Nanobody variants against a Bacillaceae hydrolase

The target, a hydrolase from Bacillaceae: MERYTYYVTMETGQIHREPFDEQVKYYEVLASEHEIHEIERLFEELHNTEYSPDAYTSPLNEKKTQEHRNKQQLILDKIFVSIYELGTEPTKEEIRTMNGLNQRV

The starting nanobody, numbered sequentially like the target: QLQLVESGGGLVQPGGSLRLSCEASGFTVSDYKMYWYRQAPGKQRELVAFITIHDTTWYADSVKGRFTISRDNAKNTVYLQMNSLRPEDTAIYYCVTEERRGTTVTDYWGKGTPVTVSS

Every structure and every effect on binding described here is a computer prediction, and none has been measured.

1. The first candidate carries R100N in the nanobody's CDR3, and predicted binding stays about the same. The model cannot reliably place the starting nanobody on the target, so there are no Arg100 contacts to compare. Asn100 forms a hydrogen bond to the target's Arg41, but the candidate has no clear advantage, and the starting sequence remains the baseline.

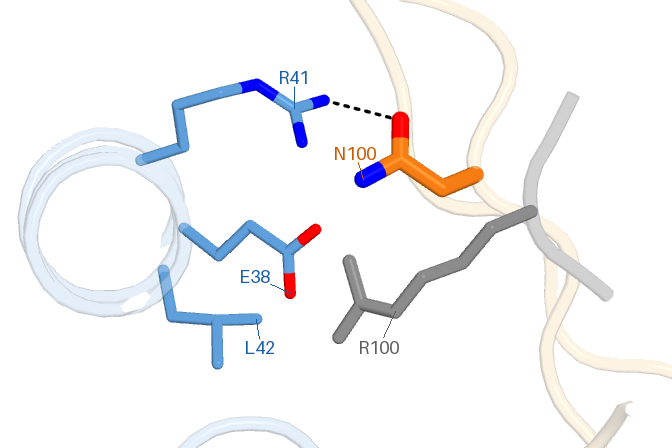
R100N beside Glu38, Arg41 and Leu42, with the old side chain in gray, the new one in orange and the target's residues in blue. Here and below, any dashes link polar atoms that lie close in one sampled model; a bond that most other predictions lack is treated as absent in the text.

2. With V105A, also in CDR3, the nanobody is more likely to bind, by the model. It now takes a defined position on the target, although Ala105 makes no consistent contact there. The contacts therefore do not explain the gain; one possibility is that a smaller side chain lets the loop settle more easily. This candidate becomes the baseline.

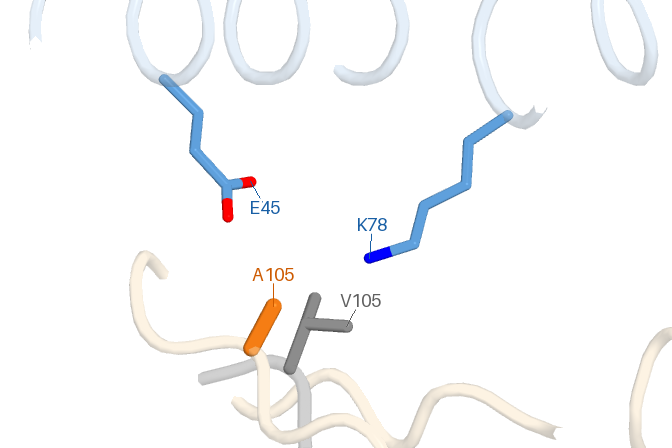
V105A, shown with the target's Glu45 and Lys78.

3. The CDR1 mutation Y35I is expected to help. Tyr35 rests against the target's Val81, whereas the smaller Ile35 only grazes it. Elsewhere, the nanobody's Arg100 comes to lie against target Arg41, and its Glu46 loses contact with target Asn102. Since direct contact at position 35 shrinks, the benefit may come from a better overall fit once the bulky ring is gone. Y35I is carried forward.

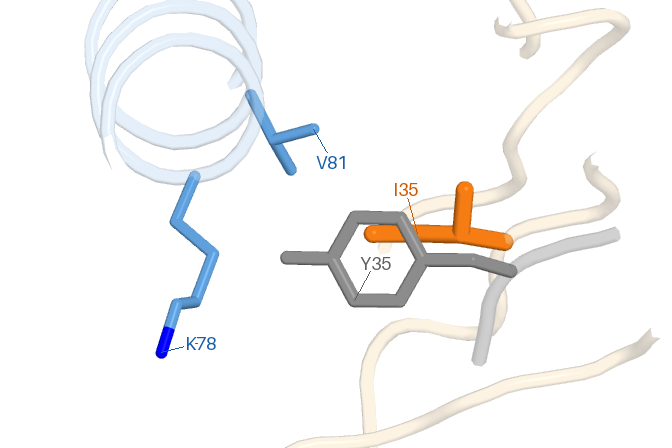
Y35I next to target residues Lys78 and Val81.

4. Predicted binding is much weaker with F50L in CDR2. In the baseline, the Phe50 ring sits against Val81 and Tyr84, a largely hydrophobic patch on a target helix. With Leu50, the model finds no convincing way to assemble the complex. Leucine is hydrophobic too, which suggests that the patch needs the reach and flat face of the ring. Phe50 stays.

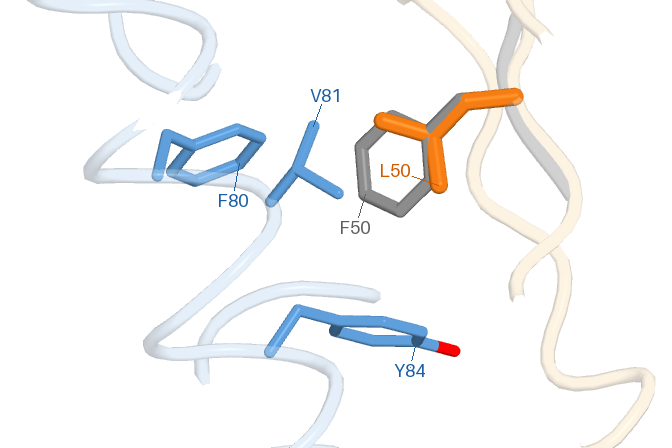
F50L laid onto the baseline's pose, with target Phe80, Val81 and Tyr84.

5. E98G removes a side chain from CDR3 and is expected to hurt badly. Glu98 forms salt bridges with the target's Arg41 and Lys78 and also lies along that lysine. Glycine has neither the charge nor the length to do the same, and the nanobody's placement becomes uncertain. Added loop flexibility could contribute as well. The mutation is dropped.

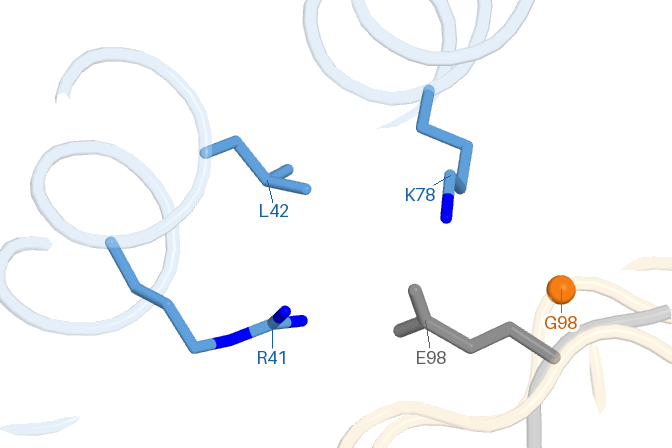
E98G overlaid on the baseline complex, near target Arg41, Leu42 and Lys78.

6. E98S puts a small polar residue at the same position, and the model rates this candidate far less likely to bind. Again, no dependable pose emerges. Serine is less flexible than glycine and can form hydrogen bonds, but it cannot replace the salt bridges to target Arg41 and Lys78. Together, the two results suggest that this basic patch wants a negative charge on a side chain long enough to reach it. The baseline keeps Glu98.

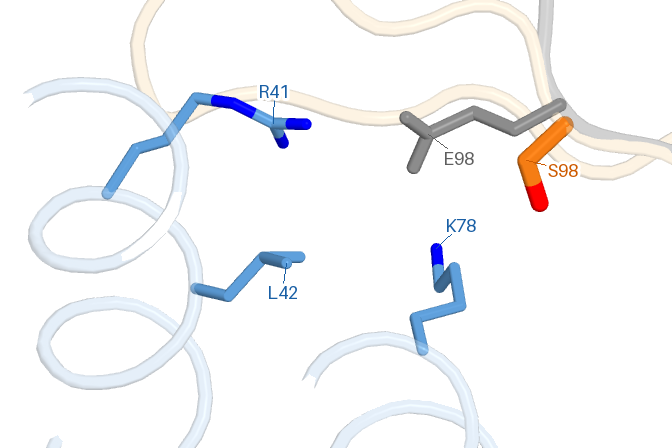
E98S placed on the baseline's pose, with Arg41, Leu42 and Lys78 of the target.

7. K33R exchanges one positive residue for another in CDR1, and predicted binding is stronger. Lys33 touches the target's Val81, donates a hydrogen bond to Ser82 and forms a salt bridge with Glu85. Arg33 keeps all of these and also nestles against Ser82. Meanwhile, the nanobody's Arg45 leaves target Asn70, and its Leu47 loses a backbone hydrogen bond to target Asn102. Arginine's broad, flat end may fit this helix face better than lysine's narrow tip, though the shifts elsewhere leave the cause uncertain. K33R joins the baseline.

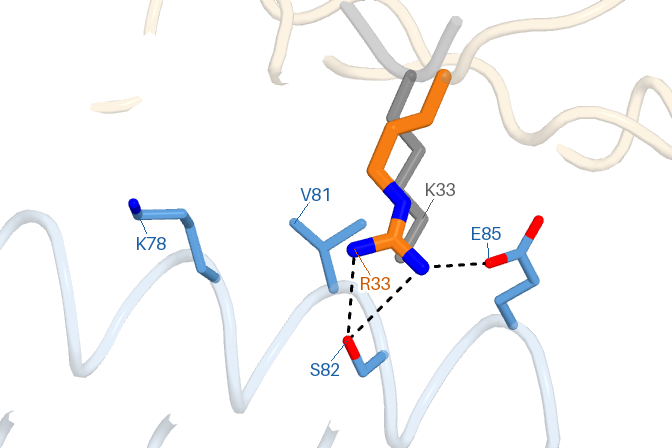
K33R among the target's Lys78, Val81, Ser82 and Glu85.

8. The CDR2 mutation T52Y is expected to hurt a great deal. Thr52 fits against the target's Glu85, but with tyrosine in its place the model no longer settles on a binding position. A plausible reading is that this part of the loop runs too close to the helix to accommodate a large ring. Thr52 is retained.

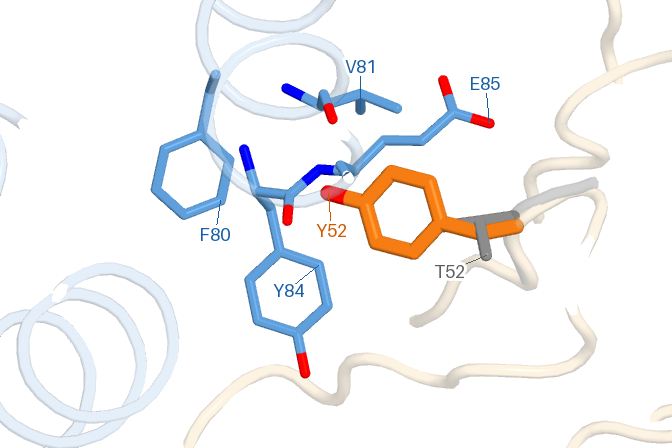
T52Y superimposed on the baseline's pose, with target Phe80, Val81, Tyr84 and Glu85.

9. One residue along, I53H leaves the nanobody about as likely to bind, by the model. Ile53 uses its backbone to form a hydrogen bond with the target's Glu85, while His53 makes only glancing contact with that residue. Histidine is mostly uncharged at neutral pH, so it may offer the acidic side chain little extra attraction. The baseline does not change.

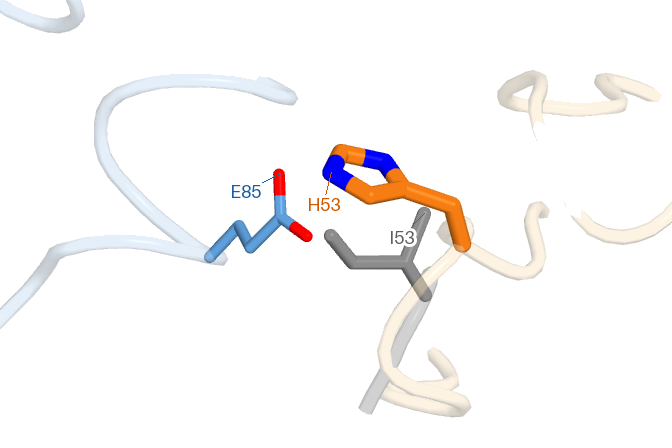
I53H alongside the target's Glu85.

10. F50Y adds a hydroxyl to the CDR2 ring, and predicted binding becomes far weaker. In the current baseline, Phe50 is tucked against the target's Phe80, Val81 and Tyr84; the Tyr50 candidate cannot be placed with any certainty. The hydroxyl may crowd this hydrophobic site or be buried without a hydrogen-bonding partner. Taken with F50L, this points to a site that is selective for both shape and nonpolar character, and Phe50 is kept.

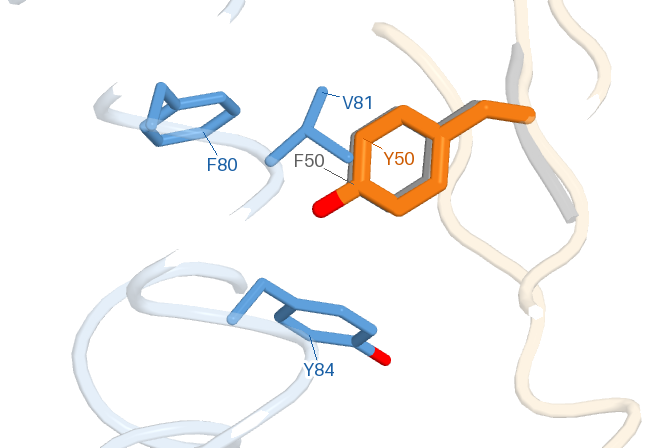
F50Y mapped onto the baseline complex, beside target Phe80, Val81 and Tyr84.

11. I53R, in CDR2, makes the nanobody more likely to bind, according to the model. Arg53 preserves the backbone hydrogen bond that Ile53 makes to the target's Glu85. Its side chain also lies against Glu85 and forms salt bridges with both that residue and target Glu38. A long, positively charged side chain can link these two acids in a way that neither isoleucine nor histidine does, which probably accounts for the gain. This candidate is the new baseline.

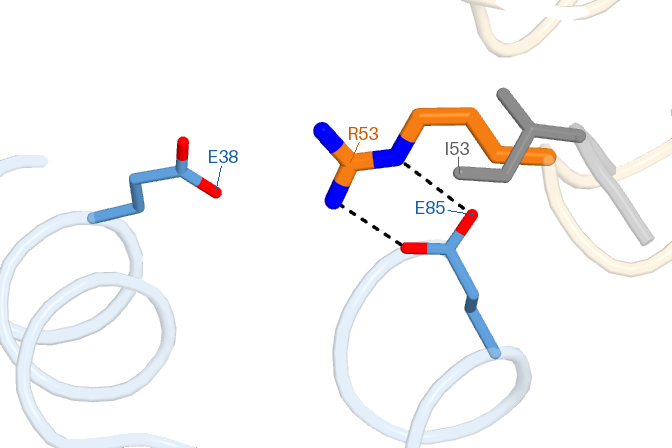
I53R with Glu38 and Glu85 of the target.

12. Predicted binding is sharply weaker when I35V shortens a CDR1 side chain by one carbon. Ile35 only brushes the target's Val81, yet with Val35 the model loses its confidence in the complex. So light a contact does not explain so large an effect. Isoleucine may be a good size to support neighbouring nanobody residues, with tyrosine too bulky and valine too small. Ile35 remains.

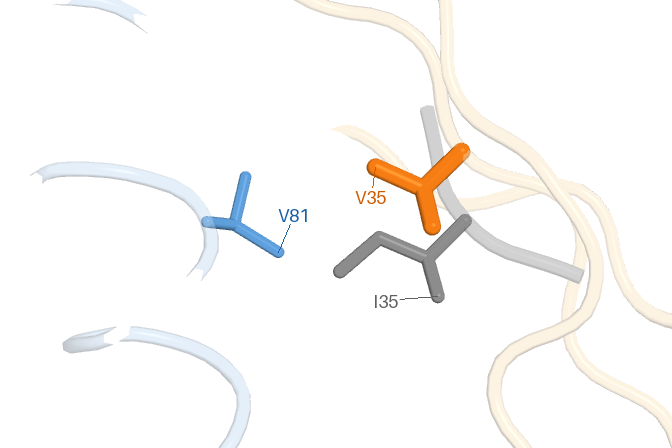
I35V near the target's Val81.

13. By the model, the candidate with H54L in CDR2 is much less likely to bind. His54 leans on the target's Glu85 and forms a hydrogen bond to its backbone. Leucine has comparable bulk but no polar group on its side chain, and it yields no trustworthy pose. The hydrogen bond may therefore help hold the loop at this end of the helix. The mutation is set aside.

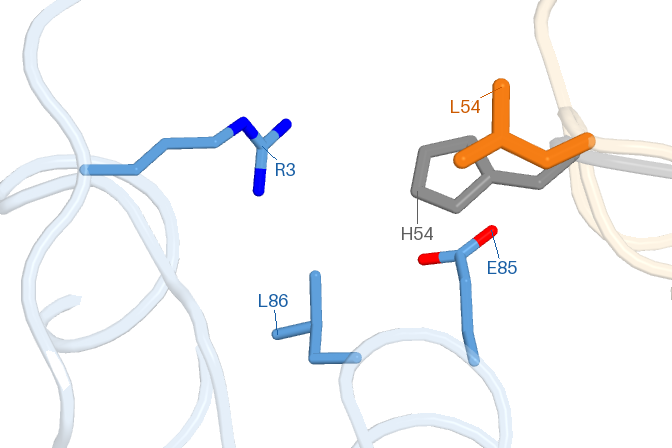
H54L laid over the baseline's pose, with target Arg3, Glu85 and Leu86.

14. Back in CDR3, R100Y is expected to make little difference. Arg100 rests against the target's Glu38, but its positive charge also sits close to that of target Arg41. Tyr100 keeps the Glu38 contact and removes the like-charge pairing. Since asparagine also changes little in the starting design, this position appears fairly tolerant. Arg100 stays in the baseline.

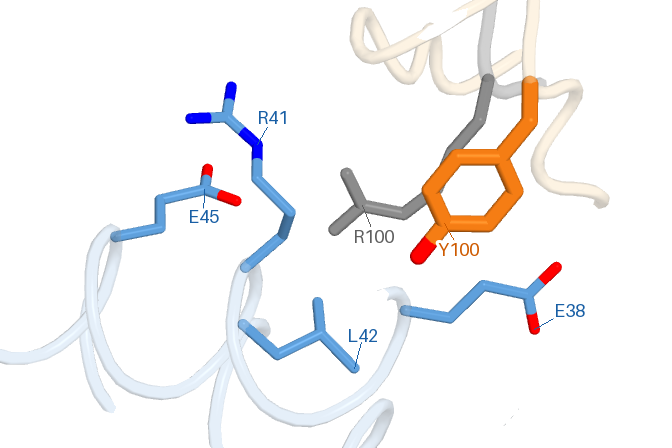
R100Y and the target's Glu38, Arg41, Leu42 and Glu45.

15. T52A trims a CDR2 side chain, and predicted binding is much weaker. Ala52 still touches the target's Glu85, as Thr52 does, and the nanobody's Thr56 even gains a contact with target Tyr84. These contacts do not account for the drop. With both a larger and a smaller residue faring poorly, threonine's branched shape or hydroxyl may help organize the loop. The baseline holds on to Thr52.

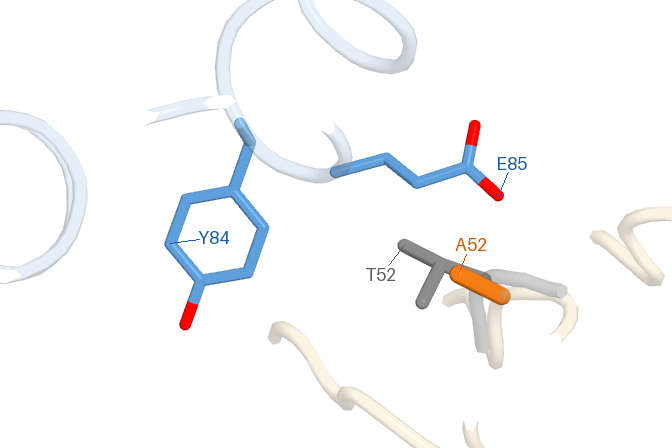
T52A beside target Tyr84 and Glu85.

16. Further along CDR2, T56G leaves predicted binding essentially unchanged. Thr56 lies against the target's Lys92, whereas Gly56 gives up that contact and just skims target Tyr84. The Lys92 contact seems to contribute little, a reminder that a side chain can touch the target without being needed. The mutation is not carried forward.

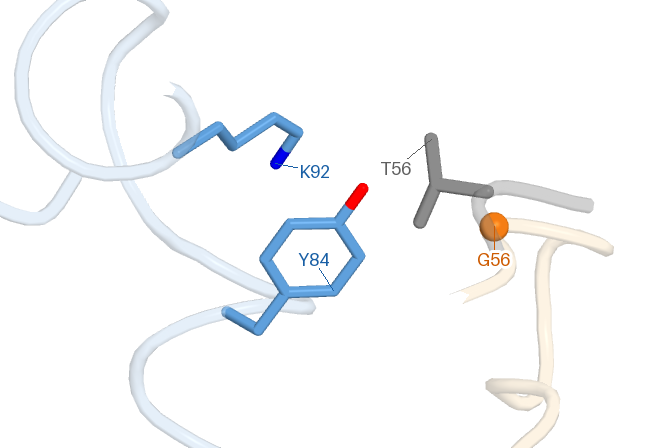
T56G with the target's Tyr84 and Lys92.

17. R33H in CDR1 is expected neither to help nor to hurt appreciably. Arg33 contacts the target's Val81, Ser82 and Glu85, with a hydrogen bond to the serine and a salt bridge to the glutamate. His33 keeps only the Val81 contact, while the nanobody's Arg45 gains a backbone hydrogen bond to target Gln73. The salt bridge thus looks dispensable here, perhaps because Arg53 now also pairs with Glu85, or because the new hydrogen bond compensates. Arg33 is retained.

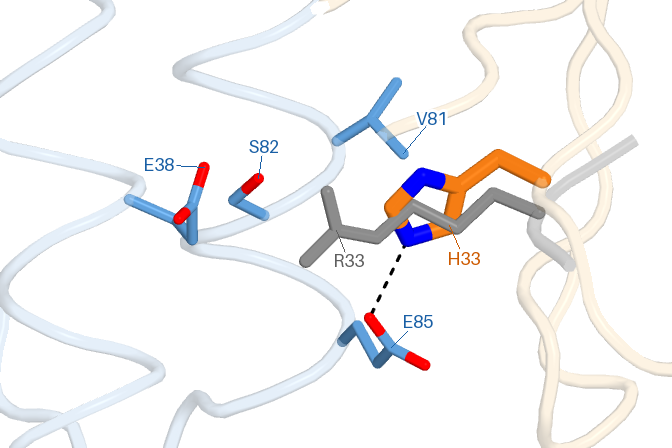
R33H shown with target Glu38, Val81, Ser82 and Glu85.

The best design overall is candidate 11, which combines K33R, Y35I, I53R and V105A. Its predicted binding is far stronger than that of the starting nanobody, and the model is confident about its interface.

Its sequence is: QLQLVESGGGLVQPGGSLRLSCEASGFTVSDYRMIWYRQAPGKQRELVAFITRHDTTWYADSVKGRFTISRDNAKNTVYLQMNSLRPEDTAIYYCVTEERRGTTATDYWGKGTPVTVSS

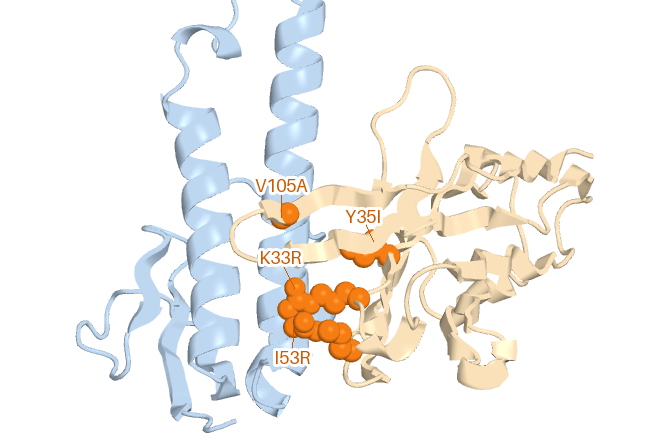
The whole final complex, with the target in pale blue, the nanobody in pale orange and the side chains that differ from the start as orange spheres.

Against this target, the predictions favor a binder that covers the helical surface from Leu74 to Glu85, pairing a hydrophobic centre with matching charges around it. At the centre, the nanobody's Phe50 meets target Val81 and Tyr84, and its Trp58 also rests on Tyr84. Framework residues extend the interface, although no mutation tests them: Tyr37 and Trp109 cover target Leu74, Tyr37 forms a hydrogen bond to target Asp77, and Leu47 meets target Leu101.

Around that centre, the model prefers glutamate at nanobody position 98, which joins Asp107 in pairing with target Lys78, and arginine at 53 to bridge target Glu38 and Glu85. That same Glu85 is best served by a compact threonine at 52 and a hydrogen-bonding histidine at 54. At 33, arginine is favored over lysine, and histidine does about as well once Arg53 is present. Isoleucine at 35 and alanine at 105 are preferred despite little or no direct contact, while positions 56 and 100 tolerate the changes tried. The predictions argue against removing the acid at 98, replacing Phe50 even with leucine or tyrosine, enlarging or shrinking Thr52, making position 54 nonpolar, or shortening Ile35.